# An antibody Fv against an SMI1/KNR4 family protein

The starting design is an antibody Fv that sits across a helical stretch of an SMI1/KNR4 family protein from Gammaproteobacteria and reaches into the neighboring loops.

Target sequence: MQKLVDSLKLLFQEYDCEIEPTSNNALNIFRSKANALSVPKDVIEQLIEFYVHFYEVPCLDSLTLHSCDDSQLFEWWGDSEIWLGSRDYYILRWSADKNRFCVGDSSNVSFGEEEEFSCLSESILYLVNVYN

Starting design: VH: QVQLVQSGAEVKKPGSSVKVSCKASGGTSGKPTLNWVRQAPGQGLEWMGGISLTFGSANYAQKFQGRVTITADKSTSTAYMELSSLRSEDTAVYYCARIELPGENSGLYLDVWGQGTTVTVSS VL: QSVLTQPPSASGTPGQRVTISCSGSSSNIGGGVVNWYQQLPGTAPKLLIYDSNKRPSGVPDRFSGSKSGTSASLAISGLQSEDEADYYCAALDLSEPGFVFGGGIKLTVL

Folding the sequences together gives this model.
């Protein structure tokens, strides 16, 4: 997590953007909603660990990470997925079927060749560095 | 078109356990969370917990932690609620209900309810 | 002991407008939306209002909901005999997992 926080802070400084943590009220609403949906506890905890540092990552250098109150997080819920963000054509999602955070190129017909991670922070770091 | 069909009424002795089933049928397999709500005679509604048929994880109201176990069989779209160490005050109608998908920025709500299962705890 | 507070009963005559109240706190109604459920005698609850003021398909427009601060209201205009039922408000609990309900209000149509 700290390596990710450091990397995103540098990116925000490069674009002269202010870092905004998620408010306690927004975190509590997210926790309550995710619990009521029976999202796995370890997934909720990893997402909260990120959101305590960053409310969102707005579209900076085509990188977007959705805020905890963004409707897009659970838009694909019926397909066993939480959609966390994107960079260009790369989509970051959590897959219940794989029990993994996944980064895949949405221009492909299948995500079958996507990168898989057990940790949210590693998946976000991958997305941040996908062109390096 | 979605239906939730629950198992039949049960009569139990104090100290025993009950297991109630709820089968989702008649439509989409993508409705991910089934919840259990009970209603004692002449009383209001009380949320007990739920399980995601999508994620396979369960969550419980604090009052019922340690006595309730909610499980699911994704292949049959069936959820189960087991309540242990039954007492006379556990006499109630037990409902299963579905949470609607939040894909339109809506809050969460219980859009489809089962017919209810009457559990009577008496000696 | 319901977390949300509702009066135990209300009454009206056919054609009248009736308002049913629900009171909560900043940890439930104040932080989110309110849903309403109708329970006819001997039946399961049915969703009546979601997202504080929206009606699902098949619910007549004479049912309306509103929310202000930590309180919510259900209004029934043009009251009909078939509206005789129990009405429950519900919200997510922001401090603990899951839903909280009002104690229910028995509406009698005279």
């Amino acid at each position: 997590m700290q390596k990710l926080v450091d990397s995103l802070k540098l990116l925000f400084q490069e674009y002269d953007c202010e870092i905004e943590p998620t408010s306690n009220n927004a975190l509590n609403i997210f926790r309550s909603k995710a619990n009521a949906l029976s999202v796995p506890k370890d997934v909720i905890e990893q997402l909260i660990e990120f959101y305590v540092h960053f409310y969102e990552v707005p579209c900076l250098d085509s990188l977007t990470l959705h805020s905890c109150d963004d409707s897009q997080l659970f838009e694909w819920w019926g397909d066993s997925e939480i959609w966390l963000g994107s960079r260009d054509y790369y989509i970051l999602r959590w897959s219940a079927d794989k029990n993994r955070f996944c980064v895949g190129d949405s221009s492909n017909v299948s995500f079958g060749e996507e990168e898989e991670f057990s940790c949210l922070s590693e998946s976000i770091l991958y997305l941040v560095n996908v062109y390096n | 078109q979605v239906q939730l069909v629950q198992s039949g009424a049960e009569v139990k002795k104090p100290g025993s356990s009950v297991k109630v089933s709820c089968k989702a049928s008649g439509g989409t397999s993508g409705k991910p969370t089934l919840n259990w709500v009970r209603q004692a005679p002449g009383q209001g509604l009380e949320w007990m917990g739920g399980i995601s048929l999508t994620f396979g994880s369960a969550n419980y109201a604090q009052k019922f932690q340690g006595r309730v176990t909610i499980t699911a069989d994704k292949s049959t779209s069936t959820a189960y609620m087991e309540l242990s160490s039954l007492r006379s005050e556990d006499t109630a109608v037990y409902y299963c209900a579905r949470i609607e998908l939040p894909g339109e920025n809506s809050g969460l709500y219980l859009d489809v309810w089962g017919q209810g299962t009457t559990v009577t705890v008496s000696s | 002991q319901s977390v949300l507070t509702q009066p135990p009963s209300a009454s009206g005559t056919p054609g009248q407008r009736v308002t049913i109240s629900c009171s909560g706190s900043s940890s439930n109604i104040g932080g989110g939306v309110v849903n309403w459920y109708q329970q006819l005698p001997g039946t399961a609850p049915k969703l009546l209002i979601y997202d504080s003021n929206k009606r699902p398909s098949g619910v007549p427009d004479r049912f309306s909901g509103s929310k202000s601060g930590t309180s919510a209201s259900l209004a029934i205009s043009g009251l009909q005999s078939e509206d005789e039922a129990d009405y429950y408000c519900a919200a997510l609990d922001l401090s603990e997992p899951g839903f909280v309900f009002g104690g229910g209000i028995k509406l009698t149509v005279l």

Every structure here is computed, and every verdict on binding is a prediction from a modeled interface, not a measurement. Numbering is sequential along each chain. Binder residues are marked heavy or light; all others belong to the target.

At the center, heavy T33 and heavy L108 rest against target L37, while the backbone of heavy G50 hydrogen-bonds to S38. Heavy P32 and heavy L101 meet W77, and heavy F55 lies against P40, W94 and A96. The light chain's CDR-L3 follows the helix from I29 to N35.

Each step makes one or two swaps in the incumbent, the best design so far, and is judged against it.

## CDR-L3 and the heavy loops

Step 1. Think of heavy N105->S/light L94->D as roughly neutral for predicted binding. Heavy N105 hydrogen-bonds to target S71, whereas serine finds no steady partner. Light 94 shifts from I29 to N28. Elsewhere, heavy N59 loses its bond to K41, but heavy P102 reaches F74 and light P97 gains a backbone bond with A36. Gains may offset losses, and the incumbent stays.

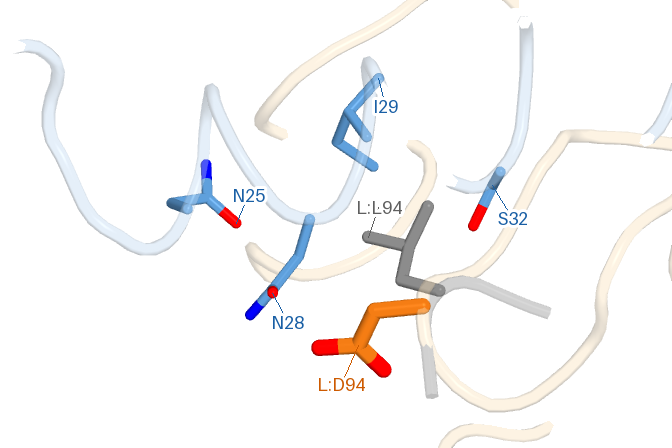
Light L94->D beside target N25, N28, I29 and S32, with the old side chain gray, the new one orange and target residues blue. Only one of the repeated predictions is pictured each time, with dashes for its possible hydrogen bonds; the text goes by what most predictions agree on, which may be fewer bonds.

Step 2. The binder bearing heavy I51->H/N59->K is predicted to stick far worse than the incumbent. In CDR-H2, heavy I51 only grazes target S38, but heavy N59 hydrogen-bonds to K41 and the backbone of N35. The variant cannot be placed reliably. Lysine near K41 could cause charge repulsion, though either swap may be responsible.

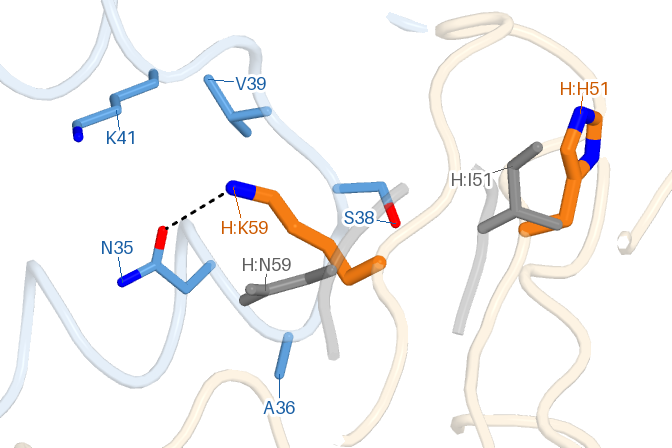
Heavy I51->H/N59->K with target N35, S38 and K41.

Step 3. With heavy L101->I/L108->Y, the binder is expected to hold the target less strongly. These CDR-H3 leucines supply nonpolar contacts, the first to target W77 and the second to K33 and L37. Their replacements' contacts are uncertain, so a poor fit from altered branching or added bulk is only a guess.

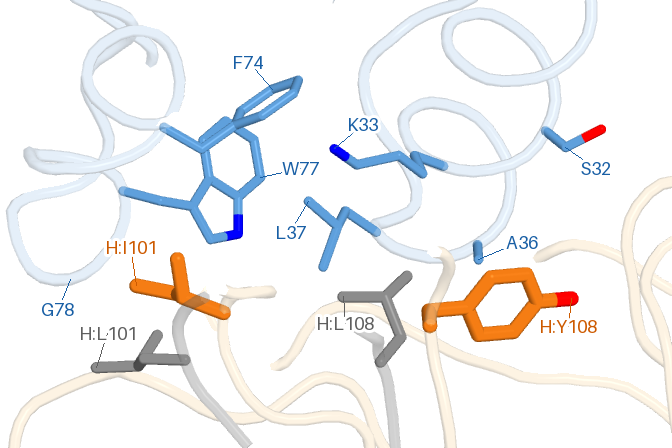
Heavy L101->I/L108->Y with target K33, L37 and W77.

## Around target L37 and W77

Step 4. For heavy P32->H/T33->S, predicted affinity is sharply down. In CDR-H1, heavy P32 leans on target W77, while heavy T33 touches L37 and hydrogen-bonds to its backbone. No dependable arrangement emerges for the variant. Losing proline's rigidity or threonine's methyl group could loosen this patch.

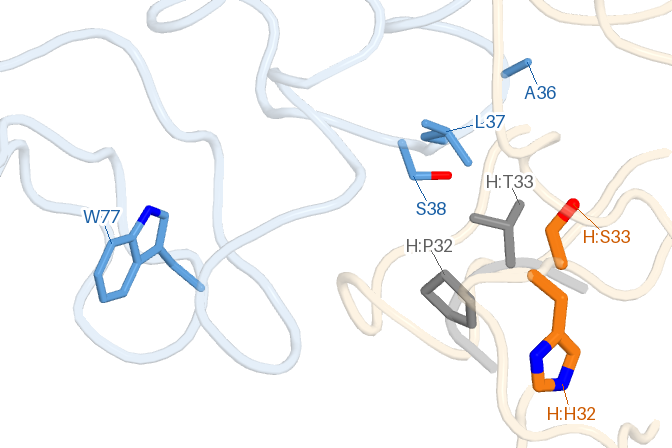
Heavy P32->H/T33->S with target A36, L37, S38 and W77.

Step 5. The computed effect of heavy S52->N/L101->H is favorable for binding. Heavy S52 merely brushes the target, whereas the longer asparagine hydrogen-bonds to S80. Heavy 101 moves from W77 to L37. Light L94 also picks up N28, and heavy N59 loses its bond to K41. The added polar reach plausibly helps, but neither swap is tested alone. Both enter the incumbent.

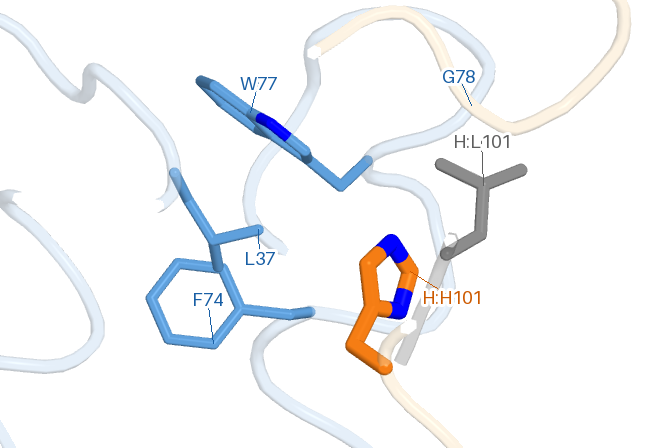
Heavy L101->H with target L37, F74, W77 and G78.

Step 6. Think of heavy L108->D as a large downgrade to predicted binding. Leucine lies against target K33 and L37; with aspartate, the complex has no trustworthy geometry. A nearby lysine might seem to invite an acid, but lysine also has a long hydrocarbon stem. This single swap suggests that the site needs nonpolar coverage more than an opposite charge.

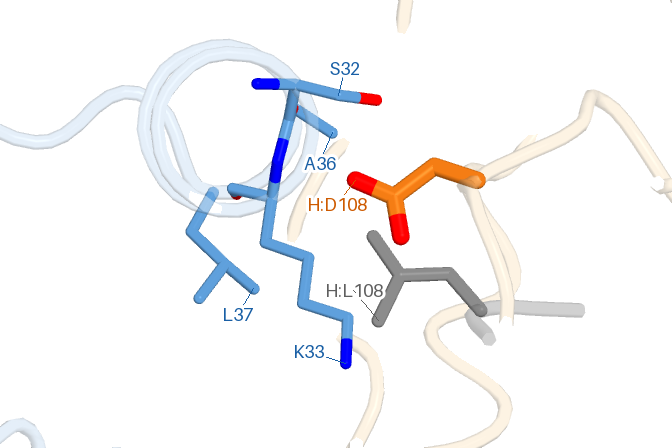
Heavy L108->D with target S32, K33, A36 and L37.

Step 7. The binder bearing heavy T33->H sticks worse than the incumbent in the prediction. Histidine keeps the hydrogen bond to the backbone of target L37, but loses threonine's packing there and the bond it makes to W77 in the incumbent. Heavy P32 also leaves W77. Threonine's compact pairing of hydroxyl and methyl seems to fit better than a ring.

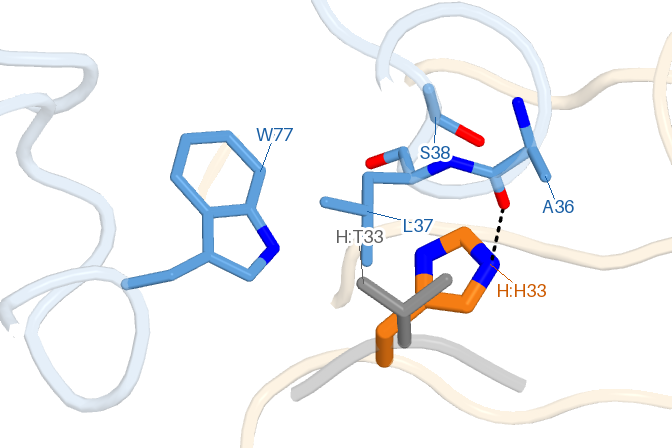
Heavy T33->H with target A36, L37, S38 and W77.

Step 8. Given heavy P32->K/I51->Y, the binder is expected to bind far less strongly. In the incumbent, heavy P32 touches target W77 and the backbone of heavy I51 bonds to S38. The variant's placement is unresolved. Larger side chains might distort these loops, but the two effects cannot be separated.

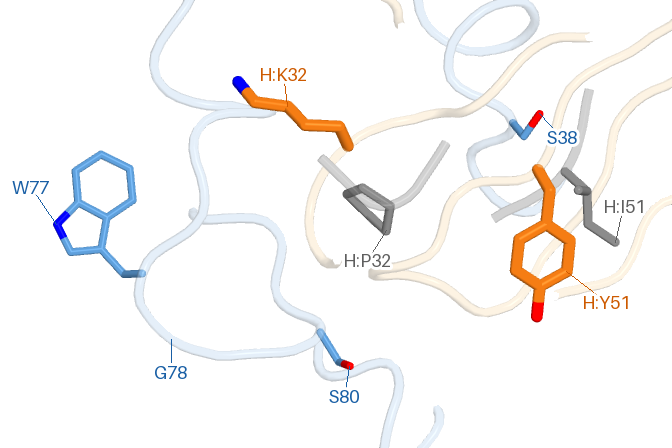
Heavy P32->K/I51->Y with target S38, W77, G78 and S80.

## Along the helix from N25 to L37

Step 9. Predicted affinity goes down with heavy L108->W/light L94->T. Tryptophan keeps target K33 but gives up L37, and heavy P32 loses W77. Light T94 touches N28 and I29 just as leucine does. The contacts point toward the bulky tryptophan as the cause, without proving it.

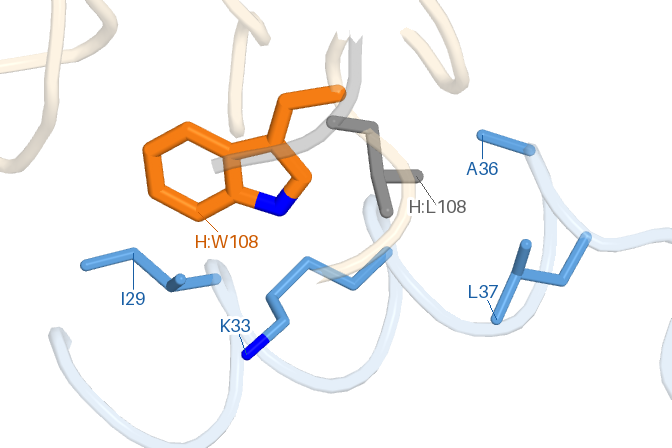
Heavy L108->W with target I29, K33, A36 and L37.

Step 10. The modeled effect of heavy I99->Y/L108->F is strongly unfavorable for binding. Heavy I99 skims target A36 and L37, beside the patch that heavy L108 covers. The variant yields no reliable contacts to inspect. Two aromatic rings may overcrowd a space that accommodates aliphatic side chains.

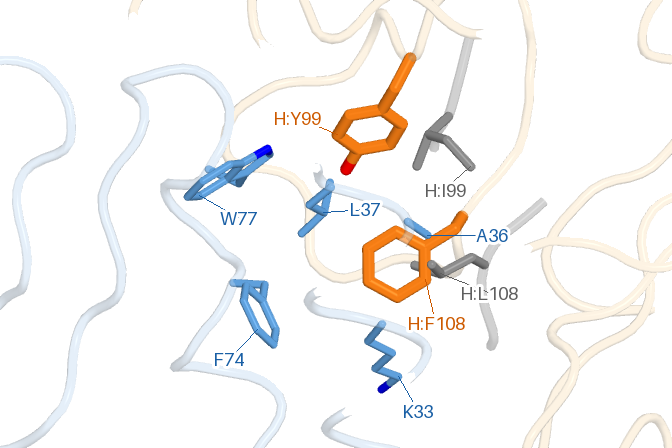
Heavy I99->Y/L108->F with target K33, A36, L37, F74 and W77.

Step 11. Think of light L94->S as an upgrade to predicted binding. Leucine rests on target N28 and I29; serine keeps N28 and hydrogen-bonds to N25. A small hydroxyl appears to suit these polar neighbors. Farther away, heavy N59 gains a bond to N35 and heavy H101 one to the backbone of E75, while heavy P32 leaves W77 and heavy T54 leaves S80. The swap is carried forward.

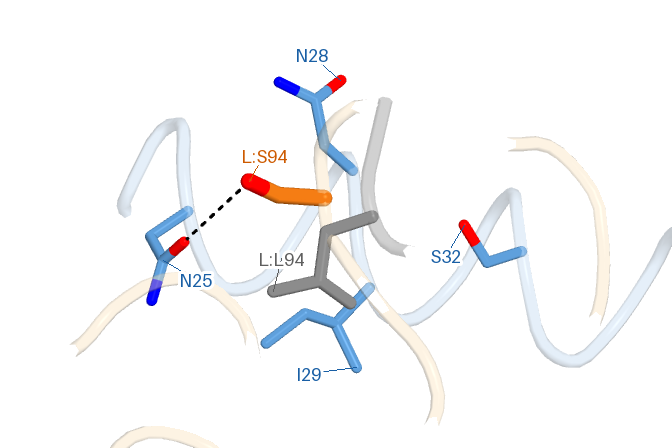
Light L94->S with target N25, N28, I29 and S32.

Step 12. The binder bearing light S94->F is predicted to stick far worse than the incumbent. Phenylalanine lies against target I29 and S32 but cannot keep the bond to N25. Hydrogen bonds also vanish between heavy N35 and target A36, heavy N59 and target N35, and heavy H101 and target E75. The ring may nudge the whole Fv out of register.

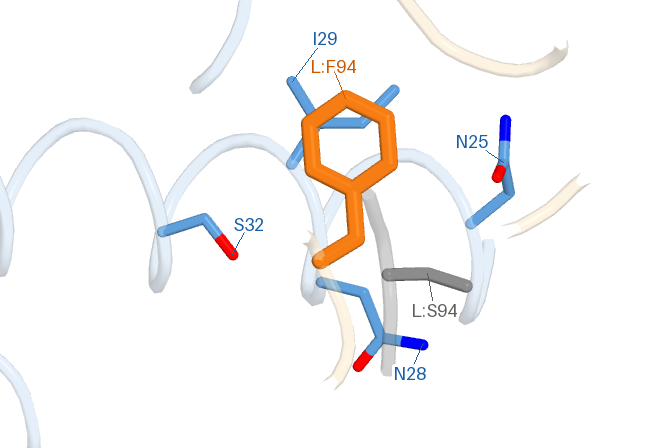
Light S94->F with target N25, N28, I29 and S32.

Step 13. If the binder takes light L92->W/P97->S, it is expected to bind far less strongly. Light L92 covers target S32 and K33, and light P97 sits against N35. How the variant docks is unclear. Tryptophan could crowd the helix, or losing proline could slacken CDR-L3.

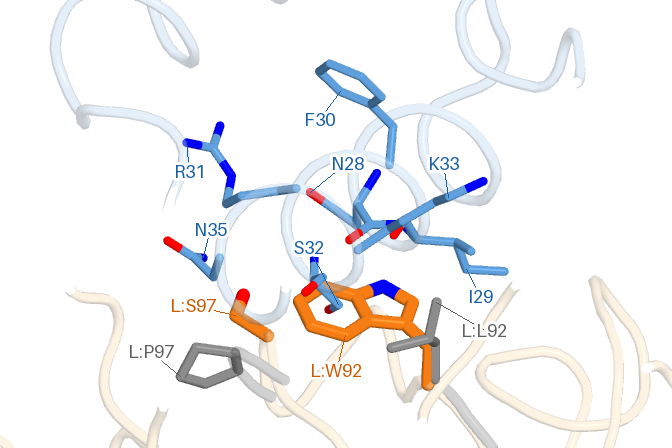
Light L92->W/P97->S, laid onto the earlier design's pose, with target S32, K33 and N35.

## The flanks at A96 and N25

Step 14. For heavy F55->Y/light G31->S, predicted affinity is up. Tyrosine keeps target S80 and A96 and adds D97, leaving P40, W77 and W94. In CDR-L1, serine hydrogen-bonds to N25, which glycine hardly reaches. Heavy W47 now meets target N35 and heavy S57 meets P40, while heavy H101 releases E75. Either new hydroxyl may suit its polar surroundings, and both swaps join the incumbent.

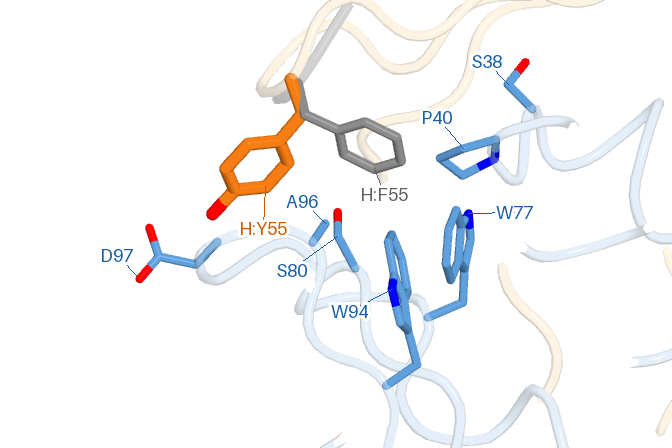
Heavy F55->Y with target P40, W77, S80, W94, A96 and D97.

Step 15. The computed effect of heavy H101->L/light S94->T is unfavorable for binding. The restored leucine touches target L37 and W77, where histidine touches W77 and G78. Threonine keeps N28 and I29 but, despite its hydroxyl, loses the bond to N25. Light S26 also loses N25, and heavy W47 and heavy S106 lose packing, although light S31 gains I29. Weaker bonding around N25 is a plausible cause, but neither swap is isolated.

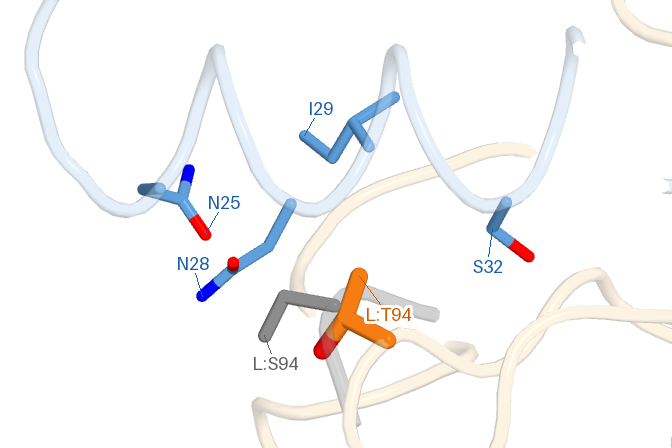
Light S94->T with target N25, N28, I29 and S32.

## The whole interface

The best design comes from step 14 and carries heavy S52->N/F55->Y/L101->H with light G31->S/L94->S. It is predicted to bind far better than the start, and its interface is modeled with confidence.

Final design: VH: QVQLVQSGAEVKKPGSSVKVSCKASGGTSGKPTLNWVRQAPGQGLEWMGGINLTYGSANYAQKFQGRVTITADKSTSTAYMELSSLRSEDTAVYYCARIEHPGENSGLYLDVWGQGTTVTVSS VL: QSVLTQPPSASGTPGQRVTISCSGSSSNIGSGVVNWYQQLPGTAPKLLIYDSNKRPSGVPDRFSGSKSGTSASLAISGLQSEDEADYYCAALDSSEPGFVFGGGIKLTVL

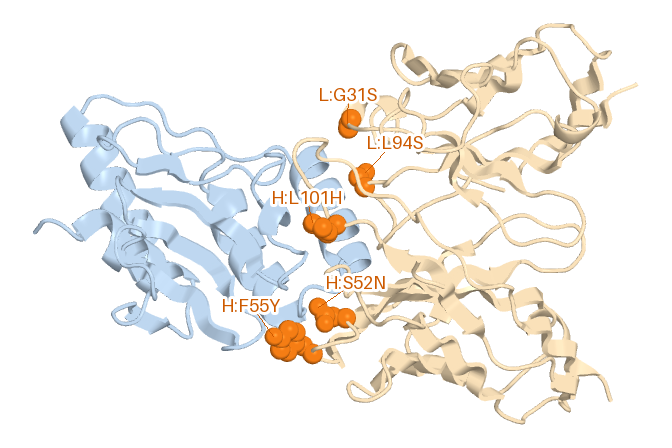
The whole final complex, with the target pale blue, the binder pale orange and side chains that differ from the start as orange spheres.

For this target, the predictions favor a compact center around K33, L37 and W77: threonine at heavy 33 for packing and hydrogen bonding, and leucine at heavy 108 for nonpolar coverage. They also favor keeping heavy P32, I51, N59 and I99 and light L92 and P97, although these are changed only in pairs.

Around that center, they favor neutral polar side chains. The clearest case is serine at light 94, facing target N25. Asparagine at heavy 52, bonding to S80, is supported together with histidine at heavy 101. Likewise, tyrosine at heavy 55, beside D97, is supported together with serine at light 31.

The predictions argue most directly against aspartate at heavy 108, histidine at heavy 33 and phenylalanine at light 94. Every pair that puts an aromatic ring at heavy 108 also fares worse, so added bulk against the helix is best avoided.